# Side-Chain Changes in a Minibinder for a Microbulbifer Cupin Domain Protein

## Target and starting design

A single tryptophan marks the chosen site on this target, a cupin domain protein from Microbulbifer. It lies on a strand, with acidic residues, prolines and a leucine nearby. The structures and binding effects reported here were all computed; none was measured at the bench.

Target sequence: MKTNKSIRQKYYHLWTDENYISRTTEQYFTDFALIQYSNPTPEYHYQDLPVVKGSEFAILPPGWESDFHPTPSPQWVITLSGQWSTTTKDGVSITYQPGDVHFGGDLPIEELPLNQQGHRALNPSSKEPAKVLIIPVNSPLTPPQNRGTP

Starting minibinder, 93 residues: GRDELIDRFLARVAAGEDEITVTDADGWSISAVIVDRYGMRILYATAESPSGTPSYLLMAVGMRASDPRAVSPAVLERLRELLRRLFRRLEAE

Here is the predicted structure of the unmutated complex.
């Protein structure tokens, strides 16, 4: 699984376990396929991803924050500039830098109040906006088999 | 003070208003819109100091598919707590 670290893609996966605790787990796509056409410079592709439903840019202004809330539907969030952070109920906090990949899979739980599930988010900067690309998809990623480690 | 401003804001949220602006005599303000998005009712609030420095809050204030006008007392008290934190931050600047 970790034989070549340069041929993998890290992402931070937000998900909800069987006890309704939201978690953040650092995960990797590793099974890249070598793709070659005529006259090749080889490329490595990972294509086993959910179908895209749309996309949008979002700007999180300086001083922006949220209360705990679920991710409404499965989605990628790619950080383009600035910084933003998420904290899940397991206590894991990630501050995303440009190039970091977030997958929101902490979907709504009908049994819990909205502010007692999902994640909090904020822009920790008092000066700089965070700019992200949001890509909703048609299905969540498979959660890790074990609970994430804090 | 800012507690009186927050009280006036929360009273209008409790009254079911979806677009709110309150300002005090010292120039502090809270403005908000409450919208339905992705099956939730979401509050987007801006708190501003007299100099116009803003701070922003996003909060889910209603259940998916619930009555969009009802905000529970527990949610109102959480909103009060969050707004107090925003104003303390703005005052410290």
């Amino acid at each position: 699984m970790k034989t070549n670290k340069s041929i993998r893609q890290k992402y931070y996966h937000l998900w909800t376990d069987e006890n309704y605790i939201s978690r953040t787990t650092e995960q990797y796509f590793t099974d890249f396929a070598l793709i070659q056409y005529s006259n090749p410079t080889p490329e490595y592709h990972y294509q086993d991803l959910p179908v895209v439903k749309g996309s949008e840019f979002a700007i999180l202004p300086p001083g922006w924050e949220s209360d705990f809330h679920p991710t409404p539907s499965p989605q990628w969030v790619i950080t383009l500039s600035g910084q933003w952070s998420t904290t899940t109920k397991d206590g894991v906090s990630i501050t995303y830098q440009p190039g970091d990949v977030h997958f929101g899979g902490d979907l709504p739980i009908e049994e819990l109040p909205l502010n007692q599930q999902g994640h909090r988010a904020l822009n920790p900067s008092s000066k700089e906006p965070a700019k992200v690309l949001i890509i909703p998809v048609n299905s969540p990623l498979t959660p890790p088999q074990n609970r994430g480690t804090p | 003070g800012r507690d009186e401003l927050i009280d006036r804001f929360l009273a209008r949220v409790a009254a079911g208003e979806d677009e709110i602006t309150v300002t005090d005599a010292d120039g502090w303000s809270i403005s908000a819109v409450i919208v339905d998005r992705y099956g939730m009712r979401i509050l987007y609030a801006t708190a501003e100091s007299p100099s116009g420095t803003p701070s922003y809050l996003l909060m889910a204030v209603g259940m998916r598919a619930s009555d969009p006008r009802a905000v529970s007392p527990a949610v109102l008290e959480r909103l009060r707590e969050l707004l107090r934190r925003l104003f303390r931050r703005l005052e410290a600047e």

The tryptophan is W64 of the target. In the starting model, strand 4 of the binder ran along target residues W64 to D67, with Y56 and L58 touching W64. Y38 and M40 met target prolines P70 and P72, while A60 and M63 reached target L114. On binder helix 2, R78 paired with target D67, and R85 and R89 with target E65. This design was the first template.

## M40A/M63V

One would expect the M40A/M63V variant to bind the target much more weakly than the template. M40, on strand 3, had packed against target P70 and P72, and M63, on strand 4, against target L114. No reliable pose was modelled for the variant, so its new contacts are unknown. Both changes shortened a nonpolar side chain, which probably cost packing, but their shares cannot be separated. The template was kept.

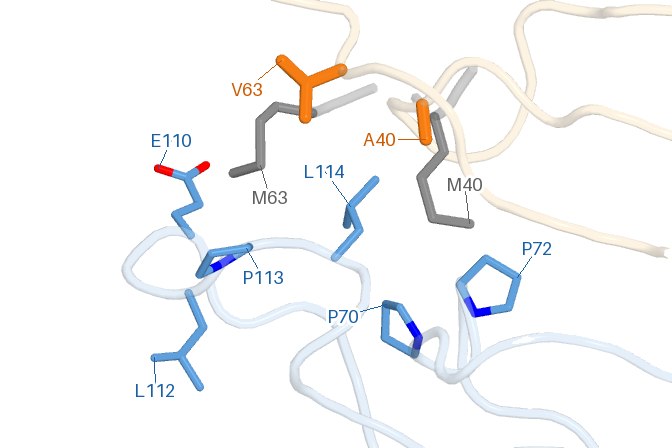
Close-up of M40A/M63V, with the old side chains in gray, the new ones in orange and target residues P70, P72, E110, L112, P113 and L114 in blue. The close-ups each come from a single predicted structure, whose polar contacts are dashed; some don't hold up in repeat predictions, and the text doesn't count them.

## L57I

L57I on the binder: predicted binding well down from the template. L57 sat on strand 4 against target S66. The variant's pose was too uncertain to read. Isoleucine is as nonpolar as leucine and equal in size, so only the branching of the side chain differed, and the contacts do not explain so large a loss. The change was dropped.

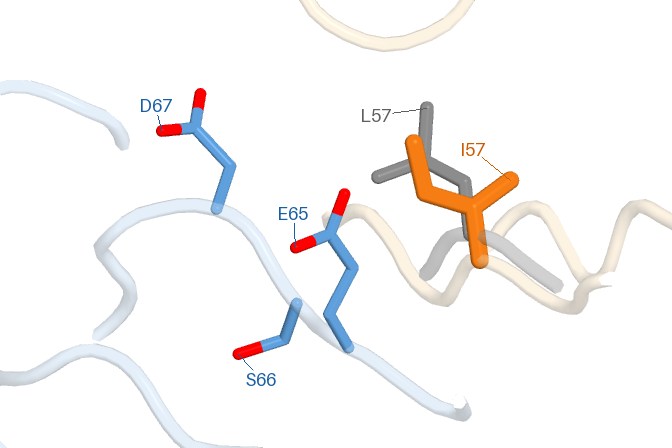
Close-up of L57I near target residues E65, S66 and D67.

## Y56L

Probably, Y56L left the binder holding the target far less tightly. Y56, on strand 4, had packed on target P61 and W64, and its backbone had hydrogen-bonded with that of target E65. The model of the variant was not dependable enough to show what replaced these contacts. Leucine has no polar group to offer, which may have contributed. The template stood.

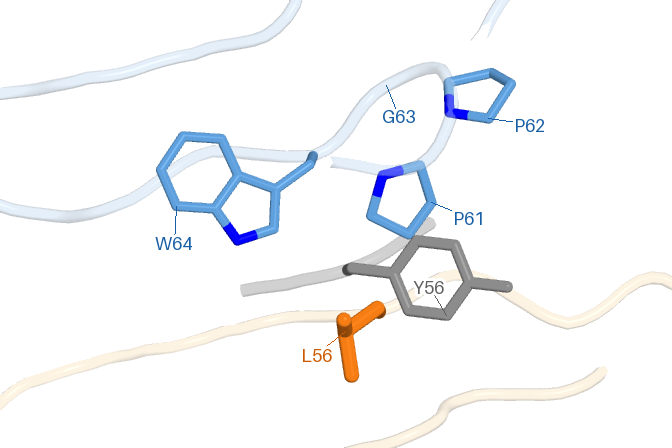
Close-up of Y56L near target residues P61, P62, G63 and W64.

## A60F/V75S

The A60F/V75S variant was evaluated next, and the resulting binder was predicted to be a tighter one than the template. On strand 4, A60 had touched only target L114; F60 packed on H69, P70, P72 and L114 of the target. Binder M40 exchanged P70 and P72 for target P108. Position 75, on helix 2, had no steady target contact before or after. The larger aromatic surface of F60 plausibly helped, although the two changes were not tested apart. This variant became the template.

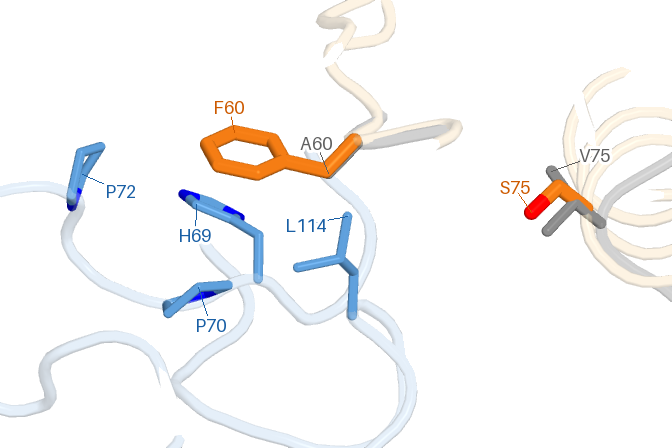
Close-up of A60F/V75S near target residues H69, P70, P72 and L114.

## L82S

One would expect the L82S variant to bind the target more weakly than the new template. L82, on helix 2, had packed on target D67. S82 made no steady contact, and the neighboring binder residue R78 also lost its packing on D67. Serine is smaller and more polar, so the likely cost was nonpolar cover beside the R78–D67 pair. The change was not carried forward.

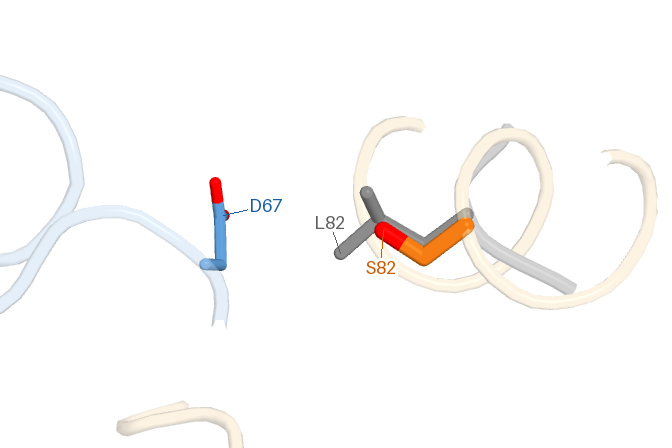
Close-up of L82S near target residue D67.

## Y38A/R78Q

Y38A/R78Q on the binder: predicted binding sharply down. In the template, Y38, in a loop, packed on target P72, while R78, on helix 2, packed on target D67 and formed a salt bridge with it. The variant gave no trustworthy pose. Alanine removed an aromatic ring and glutamine a positive charge; either loss could have mattered, and nothing here divides the blame. The template was unchanged.

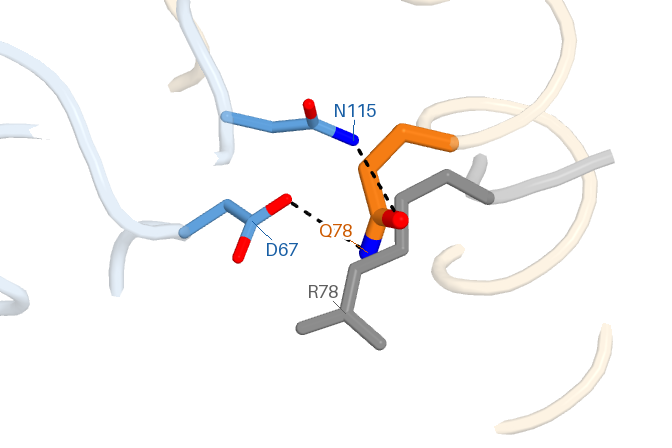
Close-up of the R78Q change from the Y38A/R78Q variant, near target residues D67 and N115.

## F60I

Probably, F60I left the binder holding the target less tightly than the template did. F60 had covered target H69, P70, P72 and L114; I60 kept only H69 and L114. M40 of the binder picked up a contact with target P72, which evidently did not compensate in the prediction. Isoleucine is smaller and has no ring, a likely reason for the narrower contact. F60 was retained.

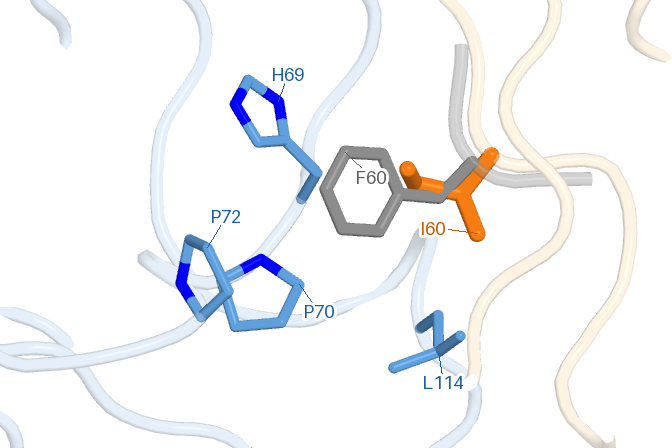
Close-up of F60I near target residues H69, P70, P72 and L114.

## Y56R

With Y56R under evaluation, the resulting binder was predicted to be tighter than the template. Y56 had packed on target P61 and W64 and shared a backbone hydrogen bond with E65. R56 instead lay against target G63, and the whole binder shifted. L57 moved from target E65 and S66 to W64, and M40 left P108 for P70 and P72. Arginine is long and charged, but its one contact does not explain the gain, which may owe more to the new pose. The variant became the template.

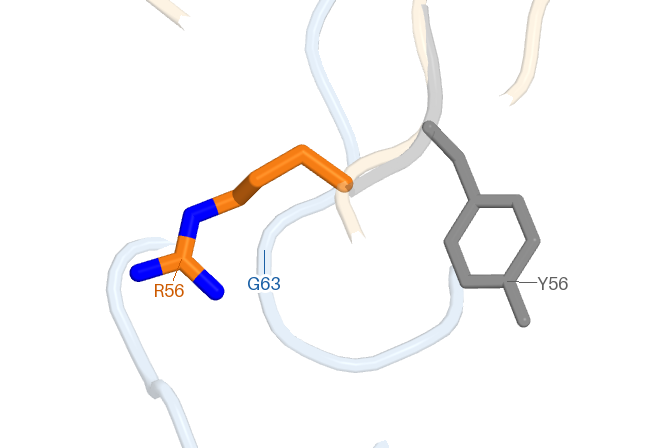
Close-up of Y56R near target residue G63, with the old binder laid onto the new pose.

## F60L

One would expect the F60L variant to bind the target much more weakly than the updated template. In the shifted pose, F60 packed on target D67. No firm model emerged with leucine there. Leucine stays nonpolar but gives up the aromatic ring, a probable part of the loss. The change was rejected.

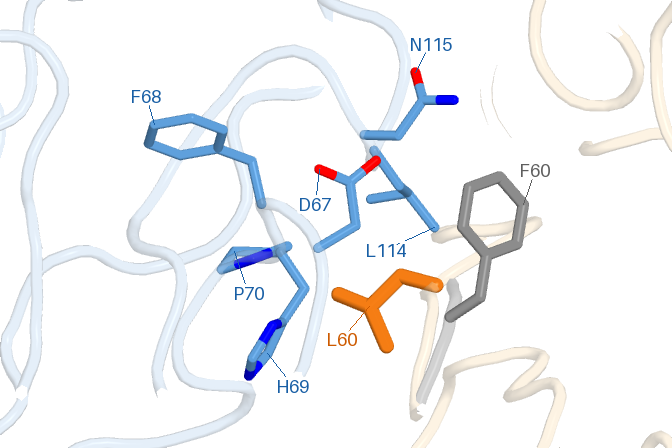
Close-up of F60L, laid onto the earlier design's pose, near target residues D67, F68, H69, P70, L114 and N115.

## D36E

D36E on the binder: predicted binding flat against the template. Position 36, on strand 2, made no steady target contact with either residue. Both side chains are acidic, and glutamate is only slightly longer, which fits the small effect. A hydrogen bond between binder S75 and target N115 disappeared from the model without a clear penalty. D36 stayed in the template.

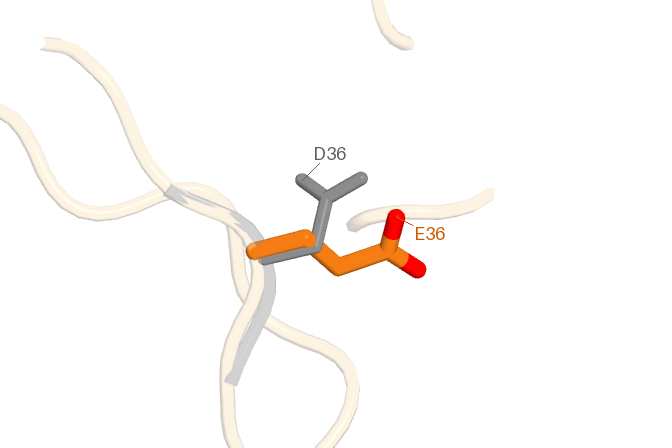
Close-up of D36E, with no target residue close enough to be drawn.

## F60A

Probably, F60A left the binder holding the target far less tightly. The template's F60 packed on target D67, and the variant's pose could not be modelled with confidence. Alanine had occupied this position in the starting design, but in a different pose and with other residues around it. Here the change removed nearly all of the side chain, and the lost aromatic bulk is the likeliest cost. F60 was kept.

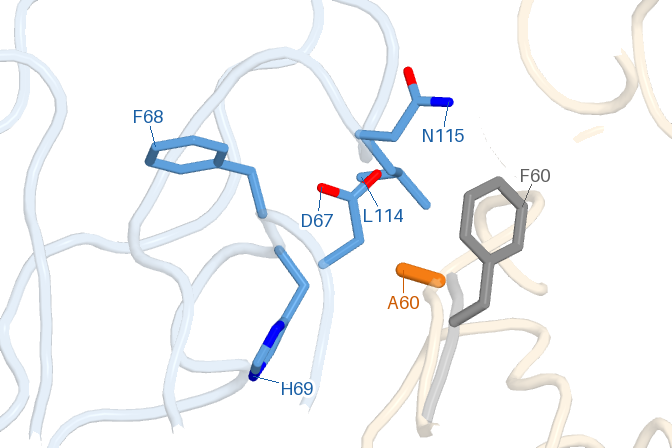
Close-up of F60A, laid onto the earlier design's pose, near target residues D67, F68, H69, L114 and N115.

## R64L

The R64L variant was then evaluated, and the resulting binder was predicted to be much looser than the template. R64, on strand 4, used its side chain to hydrogen-bond to the backbone of target I109 and L112, formed a salt bridge with target E110 and packed on E110 and L114. L64 made no steady contact, and the pose shifted. L58 took over from L57 at target W64 and in the backbone pairing with E65. Leucine can supply neither charge nor hydrogen bonds, which probably explains much of the loss. R64 remained.

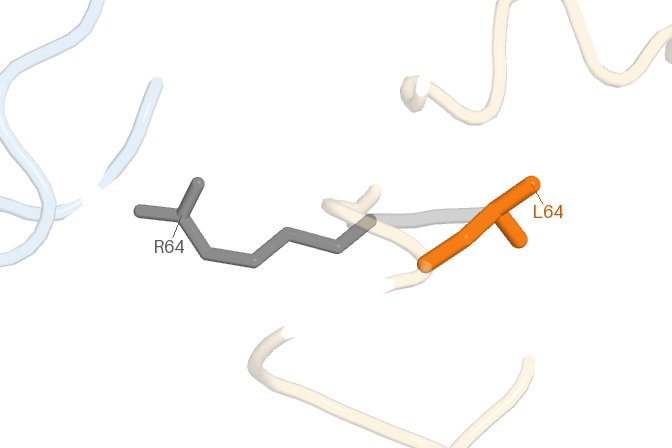
Close-up of R64L, with the old binder laid onto the new pose and no target residue close enough to be drawn.

## R64H

One would expect the R64H variant to bind the target more weakly than the template. All of R64's contacts with target I109, E110, L112 and L114 were absent from the model, and H64 formed no steady ones. Histidine is shorter and less reliably charged than arginine, so it probably could not replace the pairing with E110. The template was left as it was.

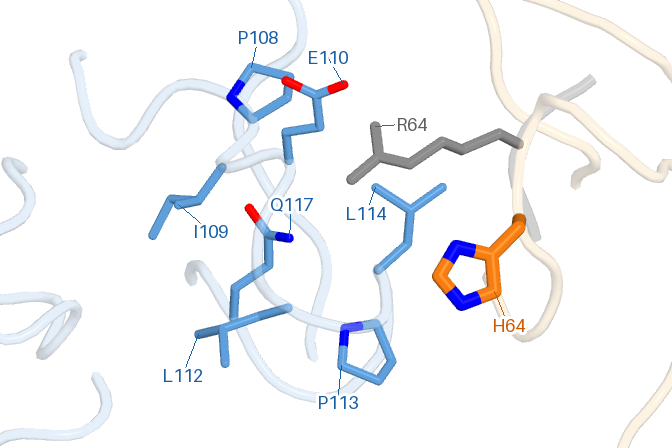
Close-up of R64H near target residues P108, I109, E110, L112, P113, L114 and Q117.

## M59I

M59I on the binder: predicted binding down from the template. M59, on strand 4, packed on target W64, S66 and H69, and its backbone paired with that of E65 and D67. I59 kept the backbone pairing and the contacts with W64 and S66 but lost H69. L58 of the binder also lost S66. Isoleucine's shorter reach is a plausible cause. M59 was kept.

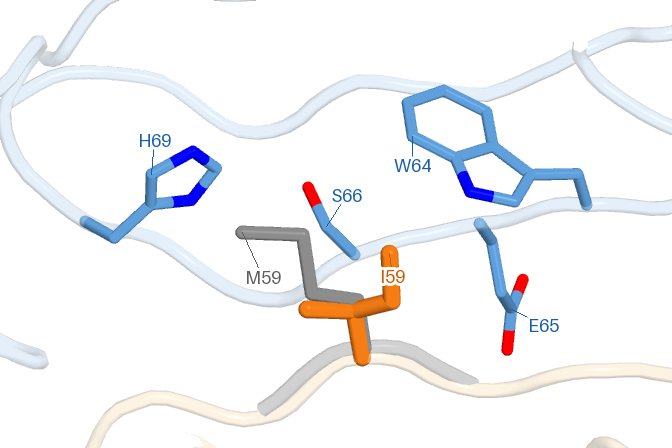
Close-up of M59I near target residues W64, E65, S66 and H69.

## M40K

Probably, M40K left the binder holding the target far less tightly. M40, on strand 3, packed on target P70, P72 and L114, and the lysine variant yielded no usable pose. A positive charge is poorly suited to a patch of prolines and leucine, which may account for the loss. The methionine stayed.

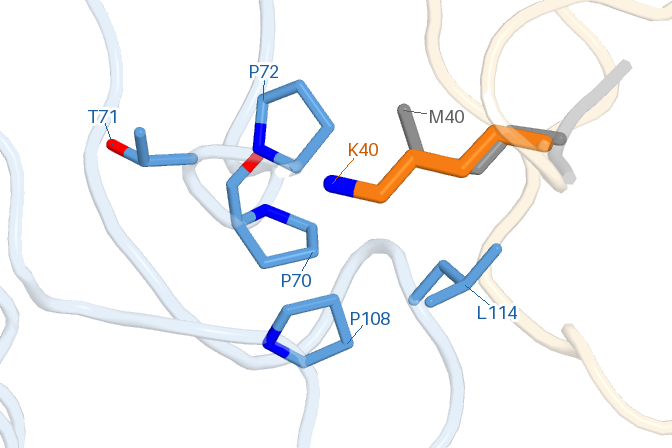
Close-up of M40K, laid onto the earlier design's pose, near target residues P70, T71, P72, P108 and L114.

## L57D/M59T

The next binder evaluated, L57D/M59T, was predicted to be much looser than the template. Both positions lie on strand 4. L57 packed on target P61 and W64 and shared a backbone hydrogen bond with E65; M59 covered target W64, S66 and H69. The variant had no pose clear enough to interpret. Aspartate put a negative charge near target E65, and threonine shortened the side chain at 59. Either could have hurt, and their effects remain tangled. Neither change was adopted.

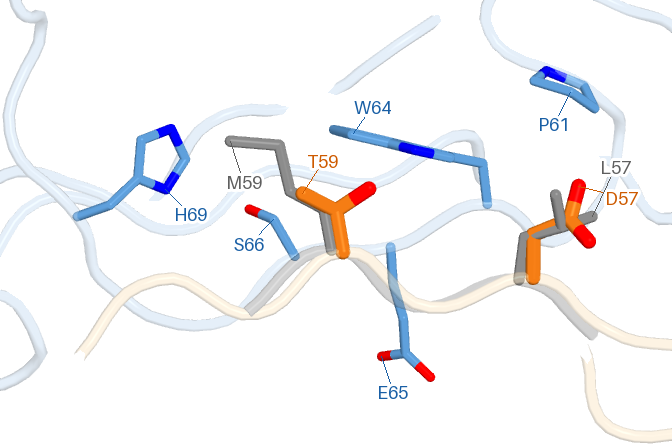
Close-up of L57D/M59T, laid onto the earlier design's pose, near target residues P61, W64, E65, S66 and H69.

## V61N

One would expect the V61N variant to bind the target much more weakly than the template. V61, on strand 4, packed on target H69 and L114. Its replacement left the pose unresolved. Asparagine is polar, and so probably a poor partner for L114. V61 was retained.

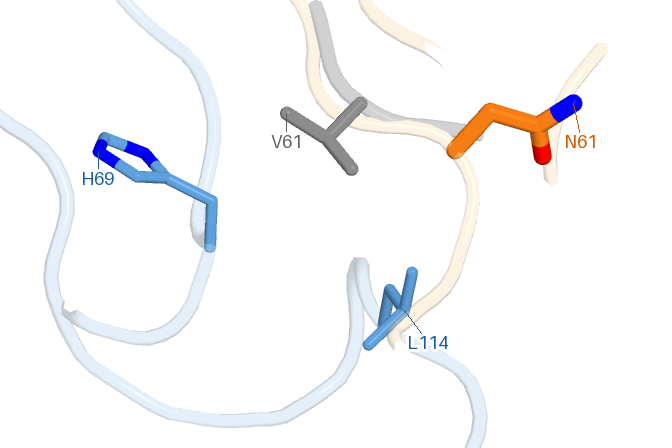
Close-up of V61N, laid onto the earlier design's pose, near target residues H69 and L114.

## G62L

G62L on the binder: predicted binding up by a large margin over the template. G62, on strand 4, had no steady target contact, and L62 only grazed target N115. More changed around it: the backbone of V61 hydrogen-bonded to N115, F60 packed on N115, and L57 gained a backbone hydrogen bond with target G63. M40 lost P72. Leucine added nonpolar bulk, but its own contact was slight, so the gain probably came mainly through its neighbors. This variant became the template.

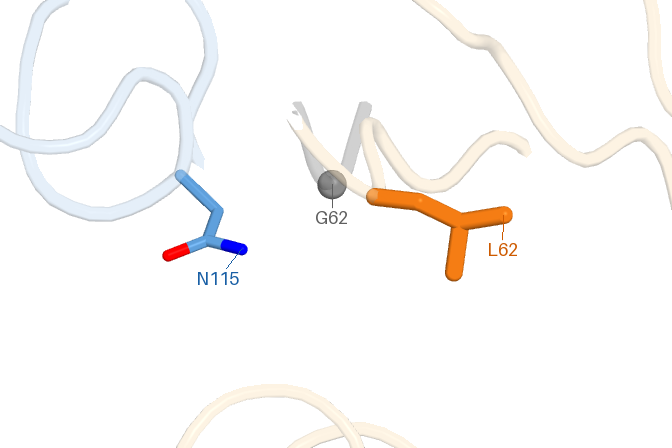
Close-up of G62L near target residue N115.

## Final design

The G62L variant was the overall best, and its predicted binding was far stronger than that of the starting design. It carried A60F, V75S, Y56R and G62L.

Final sequence: GRDELIDRFLARVAAGEDEITVTDADGWSISAVIVDRYGMRILYATAESPSGTPSRLLMFVLMRASDPRAVSPASLERLRELLRRLFRRLEAE

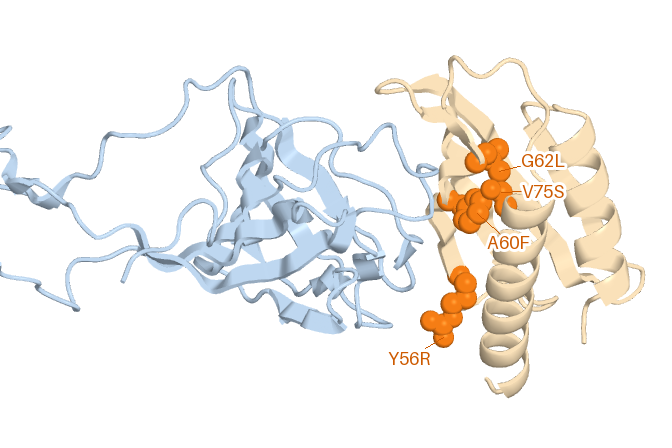
The whole final complex, with the target in pale blue, the binder in pale orange and the side chains that differ from the start as orange spheres.

## What this target wants from a binder

The predictions favor a binder strand laid along target W64 to D67, with nonpolar side chains at 57, 59 and 61. Leucine, methionine and valine were the best residues tried there. Even isoleucine was predicted to weaken binding at 57 and 59, so fit seems to matter as well as polarity. Position 60 favors phenylalanine: isoleucine, leucine and alanine all fared worse in its place. At 62, leucine was strongly favored over glycine, despite its light contact.

Position 40 needs an uncharged, nonpolar side chain against target P70 and L114. Lysine did badly there, as did alanine, though alanine was tested only alongside M63V. Position 64 calls for arginine, which can meet target E110 and the nearby backbone; leucine and histidine lost those contacts. On helix 2, L82 is favored over serine beside target D67. A positive charge at 78 and an aromatic ring at 38 look useful, but they were removed only together.

Position 56 favored arginine over tyrosine, for reasons the contacts leave open, and leucine did poorly in the earlier pose. The value of serine at 75 was never isolated. Overall, the predictions advise against trimming the nonpolar side chains that face the target, placing charge against its proline and leucine patch, or giving up the arginine opposite E110.